Nanobody substitutions against an antibiotic biosynthesis monooxygenase

The starting design is a nanobody that sits mainly against a helical stretch of an antibiotic biosynthesis monooxygenase from Alphaproteobacteria, reaching the neighbouring strands with its CDR2 loop.

Target sequence: MEREGEMLVISGIFRIAPECRDRAFALARDMARASRAEDGCHAYSFYADIEDENVLRIFEEWVSDEALAAHFRTPHMKTFQTGMADLKILSRDVTKYEIAQASAL

Starting nanobody: QVQLVESGGGLVRTGGSLRLSCAASGSIDYIQEAKWYRQAPGLQREWIATIHGVLYVEYASSVEGRFTGSRENEETVYLYLNNLEPEDTAVYYCEVRVFDEDEPYWGQGTQVTVSS

Predicted starting complex, target first:
Amino acid sequence: MEREGEMLVISGIFRIAPECRDRAFALARDMARASRAEDGCHAYSFYADIEDENVLRIFEEWVSDEALAAHFRTPHMKTFQTGMADLKILSRDVTKYEIAQASAL
Amino acid sequence: QVQLVESGGGLVRTGGSLRLSCAASGSIDYIQEAKWYRQAPGLQREWIATIHGVLYVEYASSVEGRFTGSRENEETVYLYLNNLEPEDTAVYYCEVRVFDEDEPYWGQGTQVTVSS
């Protein structure tokens, strides 16, 4: 009998003060690379909005709540959060989605 | 010895707002996550929000849309309470977990009282 694990999507929007953008991009790049190597991470990428480069979207896919919880305990998360805390983040809006089913199109 | 101190509680009328804060009394390492709980007289402690670093916040359904959790720096965690109702009357507690430590820190709690 096959068992499907929970699948989670994280999608968030961050607005970064313009003077902090280059630092935010560098932090985000390193974070994404390290996060993609984690067990249970199927996707982790930051995207700049083509109409406003100060707006970033994070998109993540995790196999389970346990994998996501472990992600928050990693050394690269500590580095990322420490760096981001020094930046002026003007707004953030992040949602976790619990996925019932996914199909290729 | 580091302790968490909640503040910002008080007496407010129905429909009112409060801002709770939770801050360390000394130097602590970087906060991994912060949680807010509340406990009304005679009831079990209820989880109401988890703040995951500077990234996002999860809410219990009972408070979603009315309460907002946030972090504005490495040492202070906030909970904004809006559209308060008498049922929100409780002692509010924060729990903070820092990187590389096994045990969380707890605050003493701050009383919120909502009058009709």

Numbering is sequential along each chain, with no antibody scheme. The binder's CDR2 packs H52, L55 and Y56 around target F72, while CDR1 and CDR3 supply D29 and D100, which form salt bridges with target K78. Every structure and outcome here comes from computational prediction, not from experiment. Each round makes substitutions in the running best binder and is compared with it.

1. Binder F99, in CDR3, packs on target R73, M77 and K78. What does F99E do? Result: Predicted affinity is about unchanged, and the starting design stays. The pose shifts, and E99 forms a salt bridge with target K78 while binder D100 loses its own. Packing on target R73, M77 and T82 also goes, so the new charge seems to trade contacts without a net gain.

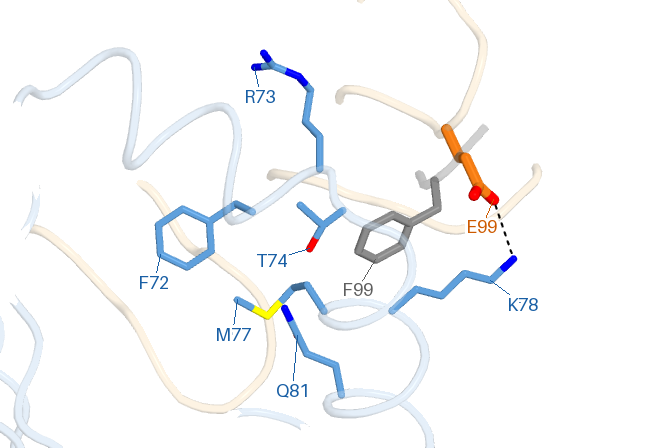
F99E is shown by target R73, M77 and K78, with the old side chain gray, the new one orange and target residues blue. Only one of the repeated predictions is pictured each time, with dashes for its possible hydrogen bonds; the text follows the consensus of the predictions, so the two can differ.

2. Binder Y30 packs on target T82, H52 and Y56 on target F72, and E58 pairs with target K96. How do Y30L, H52F, Y56V and E58W fare together? Result: Predicted affinity falls, and no reliable pose emerges. Losing the tyrosine rings or the salt bridge could matter, but the effects cannot be separated.

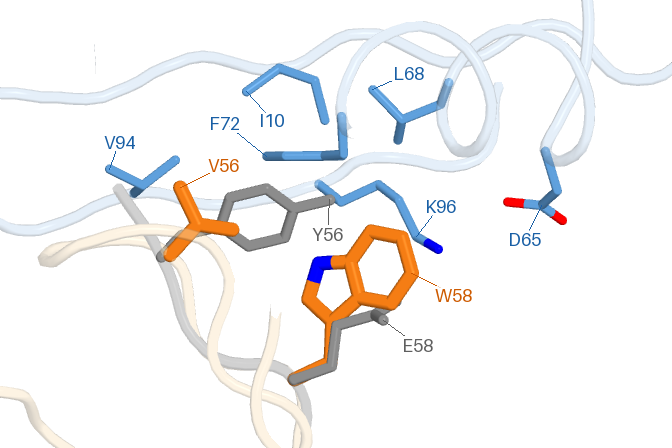
Y56V and E58W are overlaid on the earlier pose near target F72, V94 and K96.

3. Binder D29 pairs with target K78, and V54 makes backbone hydrogen bonds to target Q81 and R92. What if D29N and V54P join Y30G and Y56K, which replace the rings on target T82 and F72? Result: The variant is expected to be a weaker binder, with its placement uncertain. Proline cannot donate a backbone hydrogen bond and lysine brings charge to a nonpolar patch, either of which might hurt.

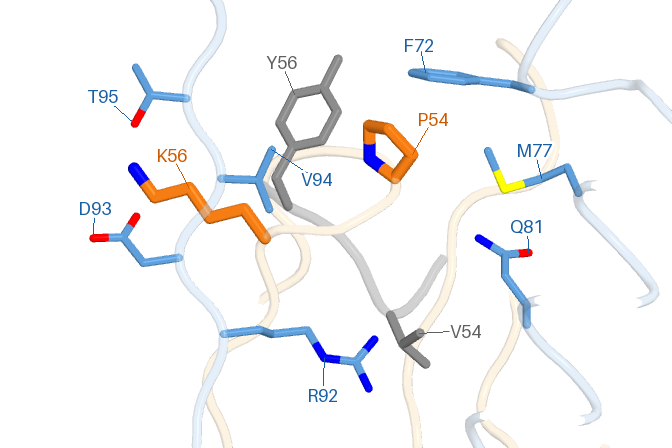
Y56K and V54P appear with target F72, Q81, R92 and V94.

4. What about D29L, Y30D, V54Q and F99P, at binder positions that meet target K78, T82, Q81 and M77 respectively? Result: Predicted affinity falls. The binding mode is unresolved, though giving up a salt bridge and aromatic packing together is a plausible cause.

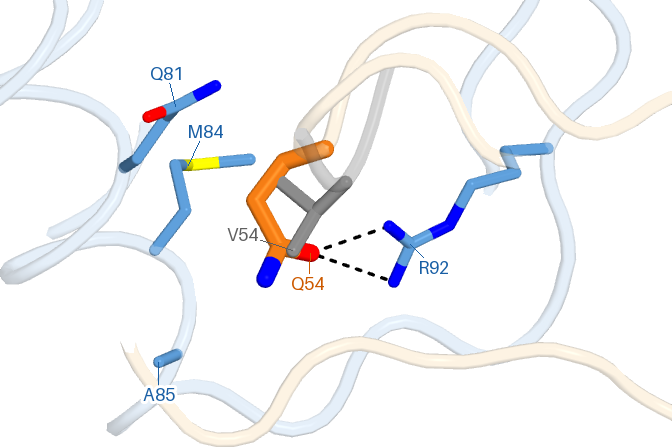
V54Q appears beside target Q81, M84 and R92.

5. D29Y and Y30T alter the CDR1 contacts with target K78 and T82, while H52N and Y56V alter the CDR2 contacts with target F72. What follows? Result: A weaker binder is expected, and it has no dependable pose. Smaller side chains may cover target F72 less well, although the CDR1 changes could equally be responsible.

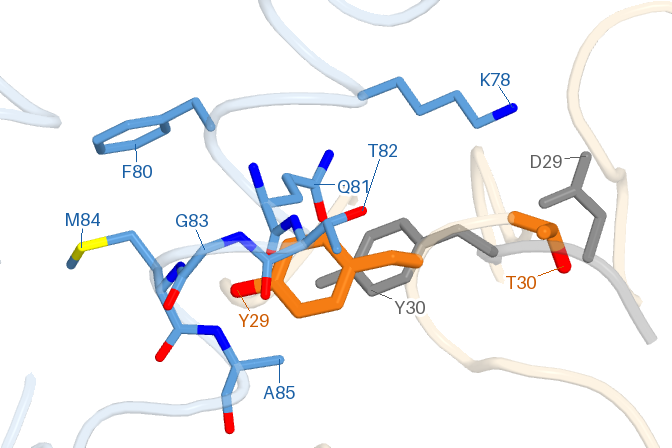
D29Y and Y30T are overlaid on the earlier pose near target K78, Q81 and T82.

6. Y30H changes the ring on target T82, and E58L replaces the salt-bridge partner of target K96. How does this pair do? Result: Predicted affinity falls, without a trustworthy structure. Leucine cannot pair with lysine and histidine offers a smaller, more polar ring, so both are suspects.

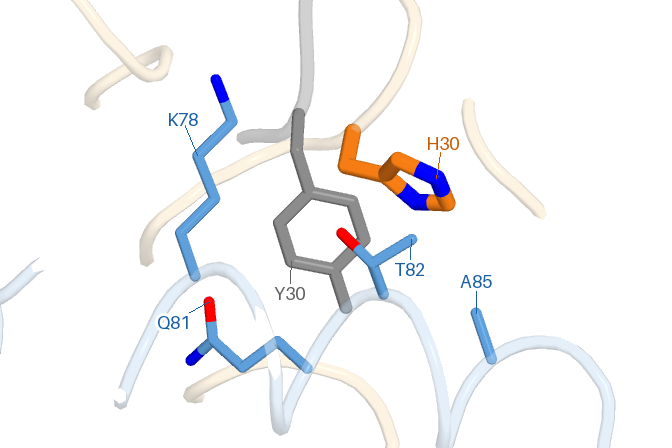
Y30H is drawn with target K78, Q81, T82 and A85.

7. Binder I31 only grazes target Q81, while Y56 lies on target F72 and V94. What comes of I31V with Y56D? Result: This design is expected to be a weaker binder, and its position is unclear. A carboxylate against nonpolar residues seems the likelier problem, though it is not tested alone.

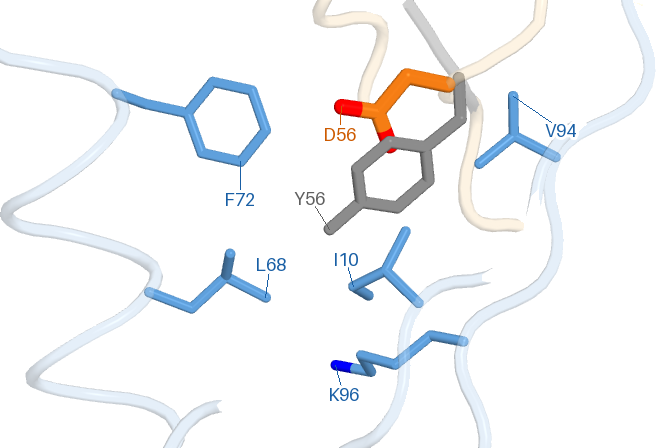
Y56D is overlaid on the earlier pose near target L68, F72 and V94.

8. Binder G53 just brushes target Q81, while D29, H52 and F99 meet target K78, F72 and M77 respectively. How do D29W, H52M, G53N and F99I fare? Result: Predicted affinity falls. With no settled pose and so many changes, the cause remains open.

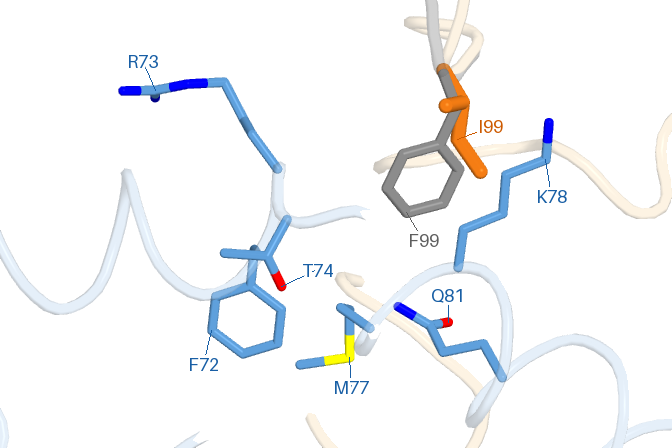
F99I is overlaid on the earlier pose near target R73, M77 and K78.

9. What does G53P do alone, at the CDR2 glycine that hardly reaches target Q81? Result: Predicted affinity rises, and this becomes the running best. P53 packs on target F72 and M77. Binder I31 gains a backbone hydrogen bond to target Q81 and V54 reaches target F80, while L55 leaves target M77. Proline probably adds nonpolar surface and steadies the loop in a useful shape.

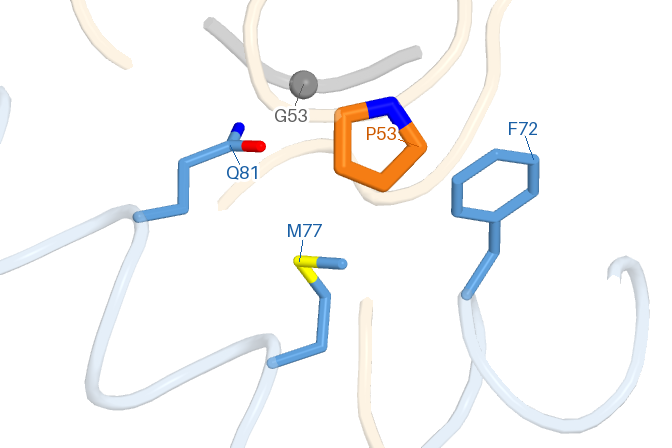
G53P is shown with target F72, M77 and Q81.

10. Binder Y30 rests on target T82, I31 and V54 make backbone hydrogen bonds to target Q81, and D100 pairs with target K78. What happens with Y30F, I31V, V54I and D100Y? Result: Predicted affinity falls sharply, leaving no credible pose. D100Y is the least conservative change, but this round cannot single it out.

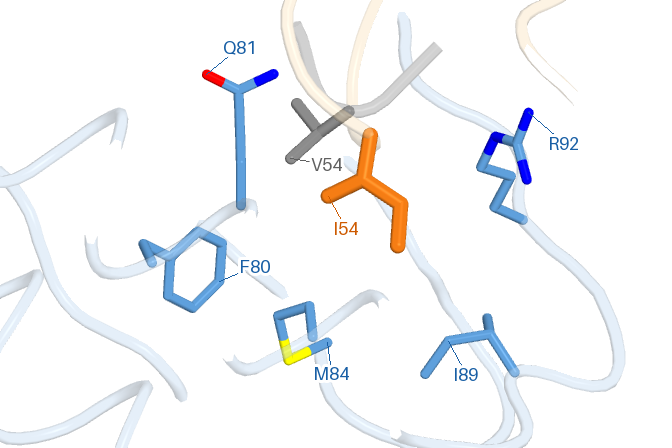
V54I appears among target F80, Q81, M84 and R92.

11. What does D100Y do by itself, replacing the CDR3 partner of target K78? Result: A much weaker binder is expected, again with no reliable placement. Tyrosine cannot form the salt bridge, which suggests that a nearby negative charge matters. This substitution could account for round 10 on its own.

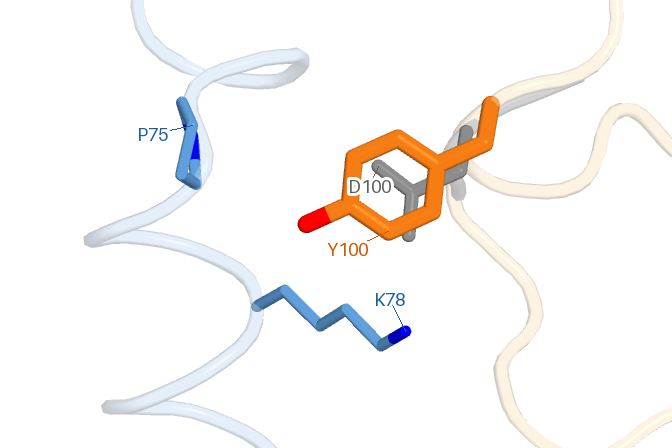
D100Y is overlaid on the earlier pose near target P75 and K78.

12. Binder P53 packs on target F72 and M77, and F99 on target M77 and K78. How do P53L and F99W fare? Result: Predicted affinity falls steeply, and the pose is undetermined. Leucine removes proline's backbone restraint and tryptophan needs more room, so either could be responsible.

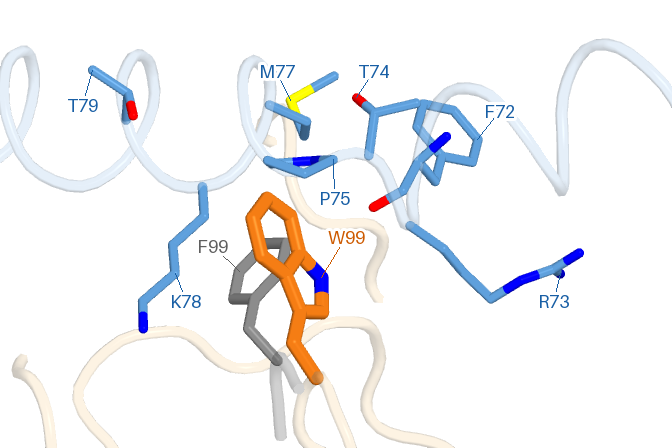
F99W is overlaid on the earlier pose near target R73, M77 and K78.

13. Binder L55 now packs on target R92, and F99 still lies on target M77 and K78. What about L55W with F99W? Result: The pair is expected to make a stronger binder and becomes the running best. W55 packs on target F14, F46, I58, F80 and V94, apparently filling a hydrophobic pocket. W99 covers target R73, M77 and K78 and hydrogen-bonds to target Q81, while binder Q32 loses its packing on target F72 and R73. Neither tryptophan can be credited alone, but P53L now looks the likelier problem in round 12.

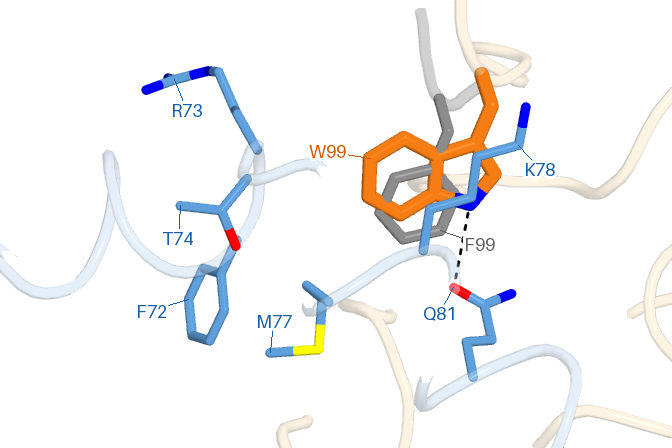
F99W is shown with target R73, M77, K78 and Q81.

14. Binder V54 packs on target F80 and Q81, with a backbone hydrogen bond to target R92. What does V54M do? Result: Predicted affinity holds about level, so valine stays. M54 reaches target M84, but binder W55 loses target F46, I58 and F80. The longer side chain seems to gain contact at its neighbour's expense.

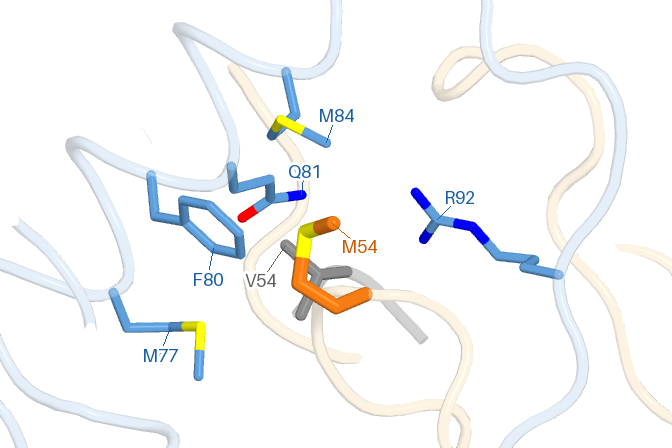
V54M appears with target F80, Q81, M84 and R92.

15. Binder Y30 packs on target T82, and Q32 hydrogen-bonds to the backbone of target F72. What follows from Y30F and Q32V? Result: Predicted affinity falls. F30 moves to target K78, and V32 packs on target F72 but has no side-chain group for hydrogen bonding. Binder D29 regains its salt bridge with target K78, yet I31 loses its bond to target Q81. The lost hydrogen bonds may outweigh the gains.

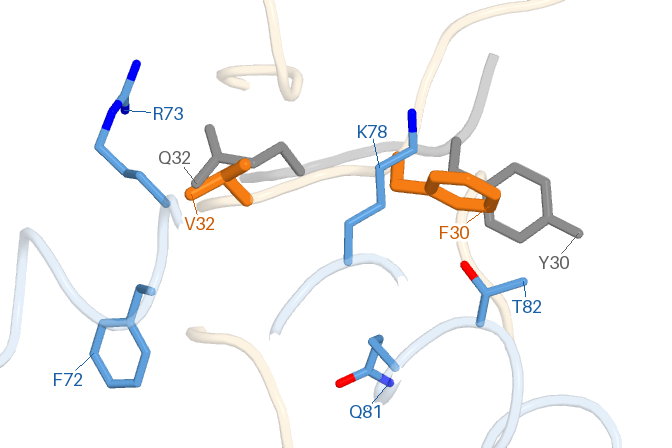
Y30F and Q32V are drawn with target F72, K78 and T82.

16. What if Y30F, at the contact with target T82, is paired with V57I, at a CDR2 position with no lasting target contact? Result: Predicted affinity hardly moves, and neither is kept. F30 packs on target Q81, T82 and A85, while I57 stays clear. The tyrosine hydroxyl appears dispensable, pointing toward Q32V as the cost in round 15.

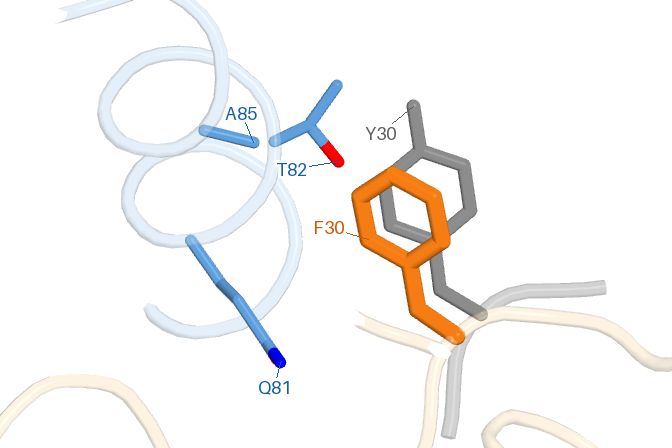
Y30F is shown beside target Q81, T82 and A85.

17. Binder Y30 lies on target T82, while I28, A34 and V57 make no consistent target contact. How do I28F, Y30F, A34V and V57I fare? Result: Predicted affinity rises, and all four enter the running best. F30 packs on target T82 and A85, and the others remain off the interface. Binder W55 and Y56 gain hydrogen bonds to target E60 and Y44 respectively, and D29 pairs with target K78, though V54 loses its bond to target R92. Comparison with round 16 implicates I28F, A34V or both, perhaps through loop shape, since direct contacts do not explain their effect.

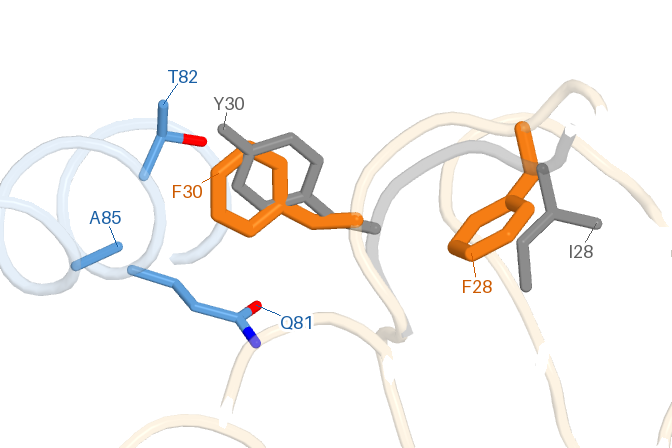
Y30F and I28F are drawn with target Q81, T82 and A85.

18. Binder F30 packs on target T82 and A85, I31 bonds to target Q81, and P53 lies on target F72 and M77. Binder Y56 now nestles among target I10, L68 and F72, hydrogen-bonding to target Y44, E60 and H71. What do F30W, I31L, P53T and Y56R do? Result: The variant is expected to be a far weaker binder, with no convincing pose. Losing the proline or the enclosed tyrosine is a plausible cause, though neither is isolated.

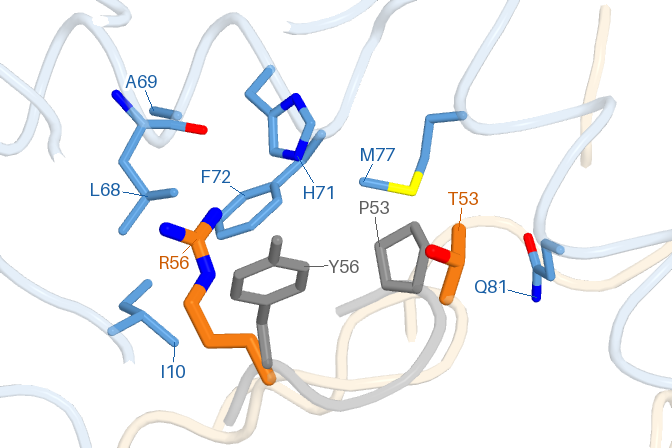
Y56R and P53T are overlaid on the earlier pose near target I10, L68, H71 and F72.

19. Binder V54 now packs on target M77, F80 and Q81. What does V54M do in this setting? Result: Predicted affinity falls sharply. The pose shifts as M54 reaches target F14, binder F30 leaves target T82 and A85, and I31 loses its bond to target Q81. As in round 14, methionine seems to displace other contacts, and this arrangement apparently tolerates that far less well.

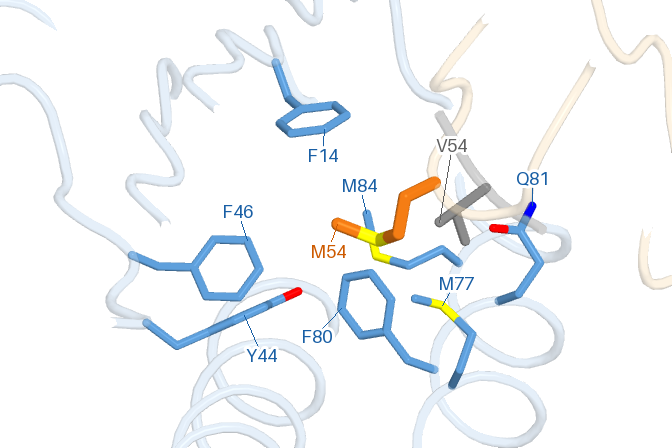
V54M appears with target F14, M77, F80 and Q81.

The best design comes from round 17 and carries I28F, Y30F, A34V, G53P, L55W, V57I and F99W. Its interface is confidently modelled, and it is expected to be a much stronger binder than the start.

Final nanobody: QVQLVESGGGLVRTGGSLRLSCAASGSFDFIQEVKWYRQAPGLQREWIATIHPVWYIEYASSVEGRFTGSRENEETVYLYLNNLEPEDTAVYYCEVRVWDEDEPYWGQGTQVTVSS

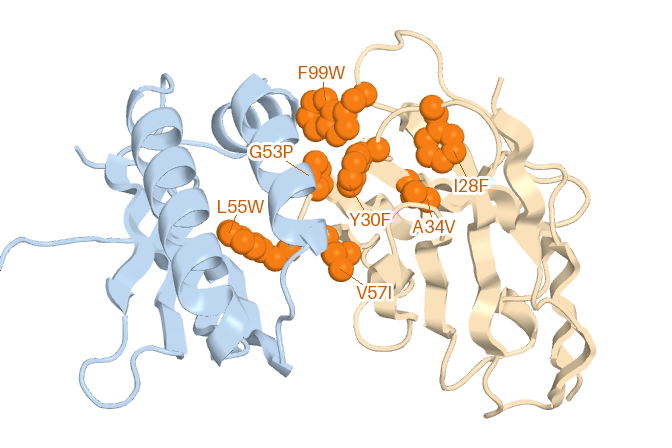
The whole final complex shows the target in pale blue, the binder in pale orange and side chains that differ from the start as orange spheres.

For this target, the predictions favor a binder anchored by CDR2: proline at 53 against target F72 and M77, compact valine at 54, tryptophan at 55 in the pocket of target F14, F46, I58 and F80, and tyrosine at 56, combining packing with hydrogen bonds to target Y44, E60 and H71. Around that core they favor aromatic rings at binder 30 and 99 along the helical surface, glutamine at 32 for the backbone of target F72, and an acidic side chain at 100 for target K78. Binder positions 28 and 34 merit attention despite making no steady contact.

The clearest things to avoid are tyrosine at binder 100 and methionine at 54. Replacing the binder's P53, Y56 or Q32 also accompanies lower predicted affinity, but that evidence comes only from combined substitutions.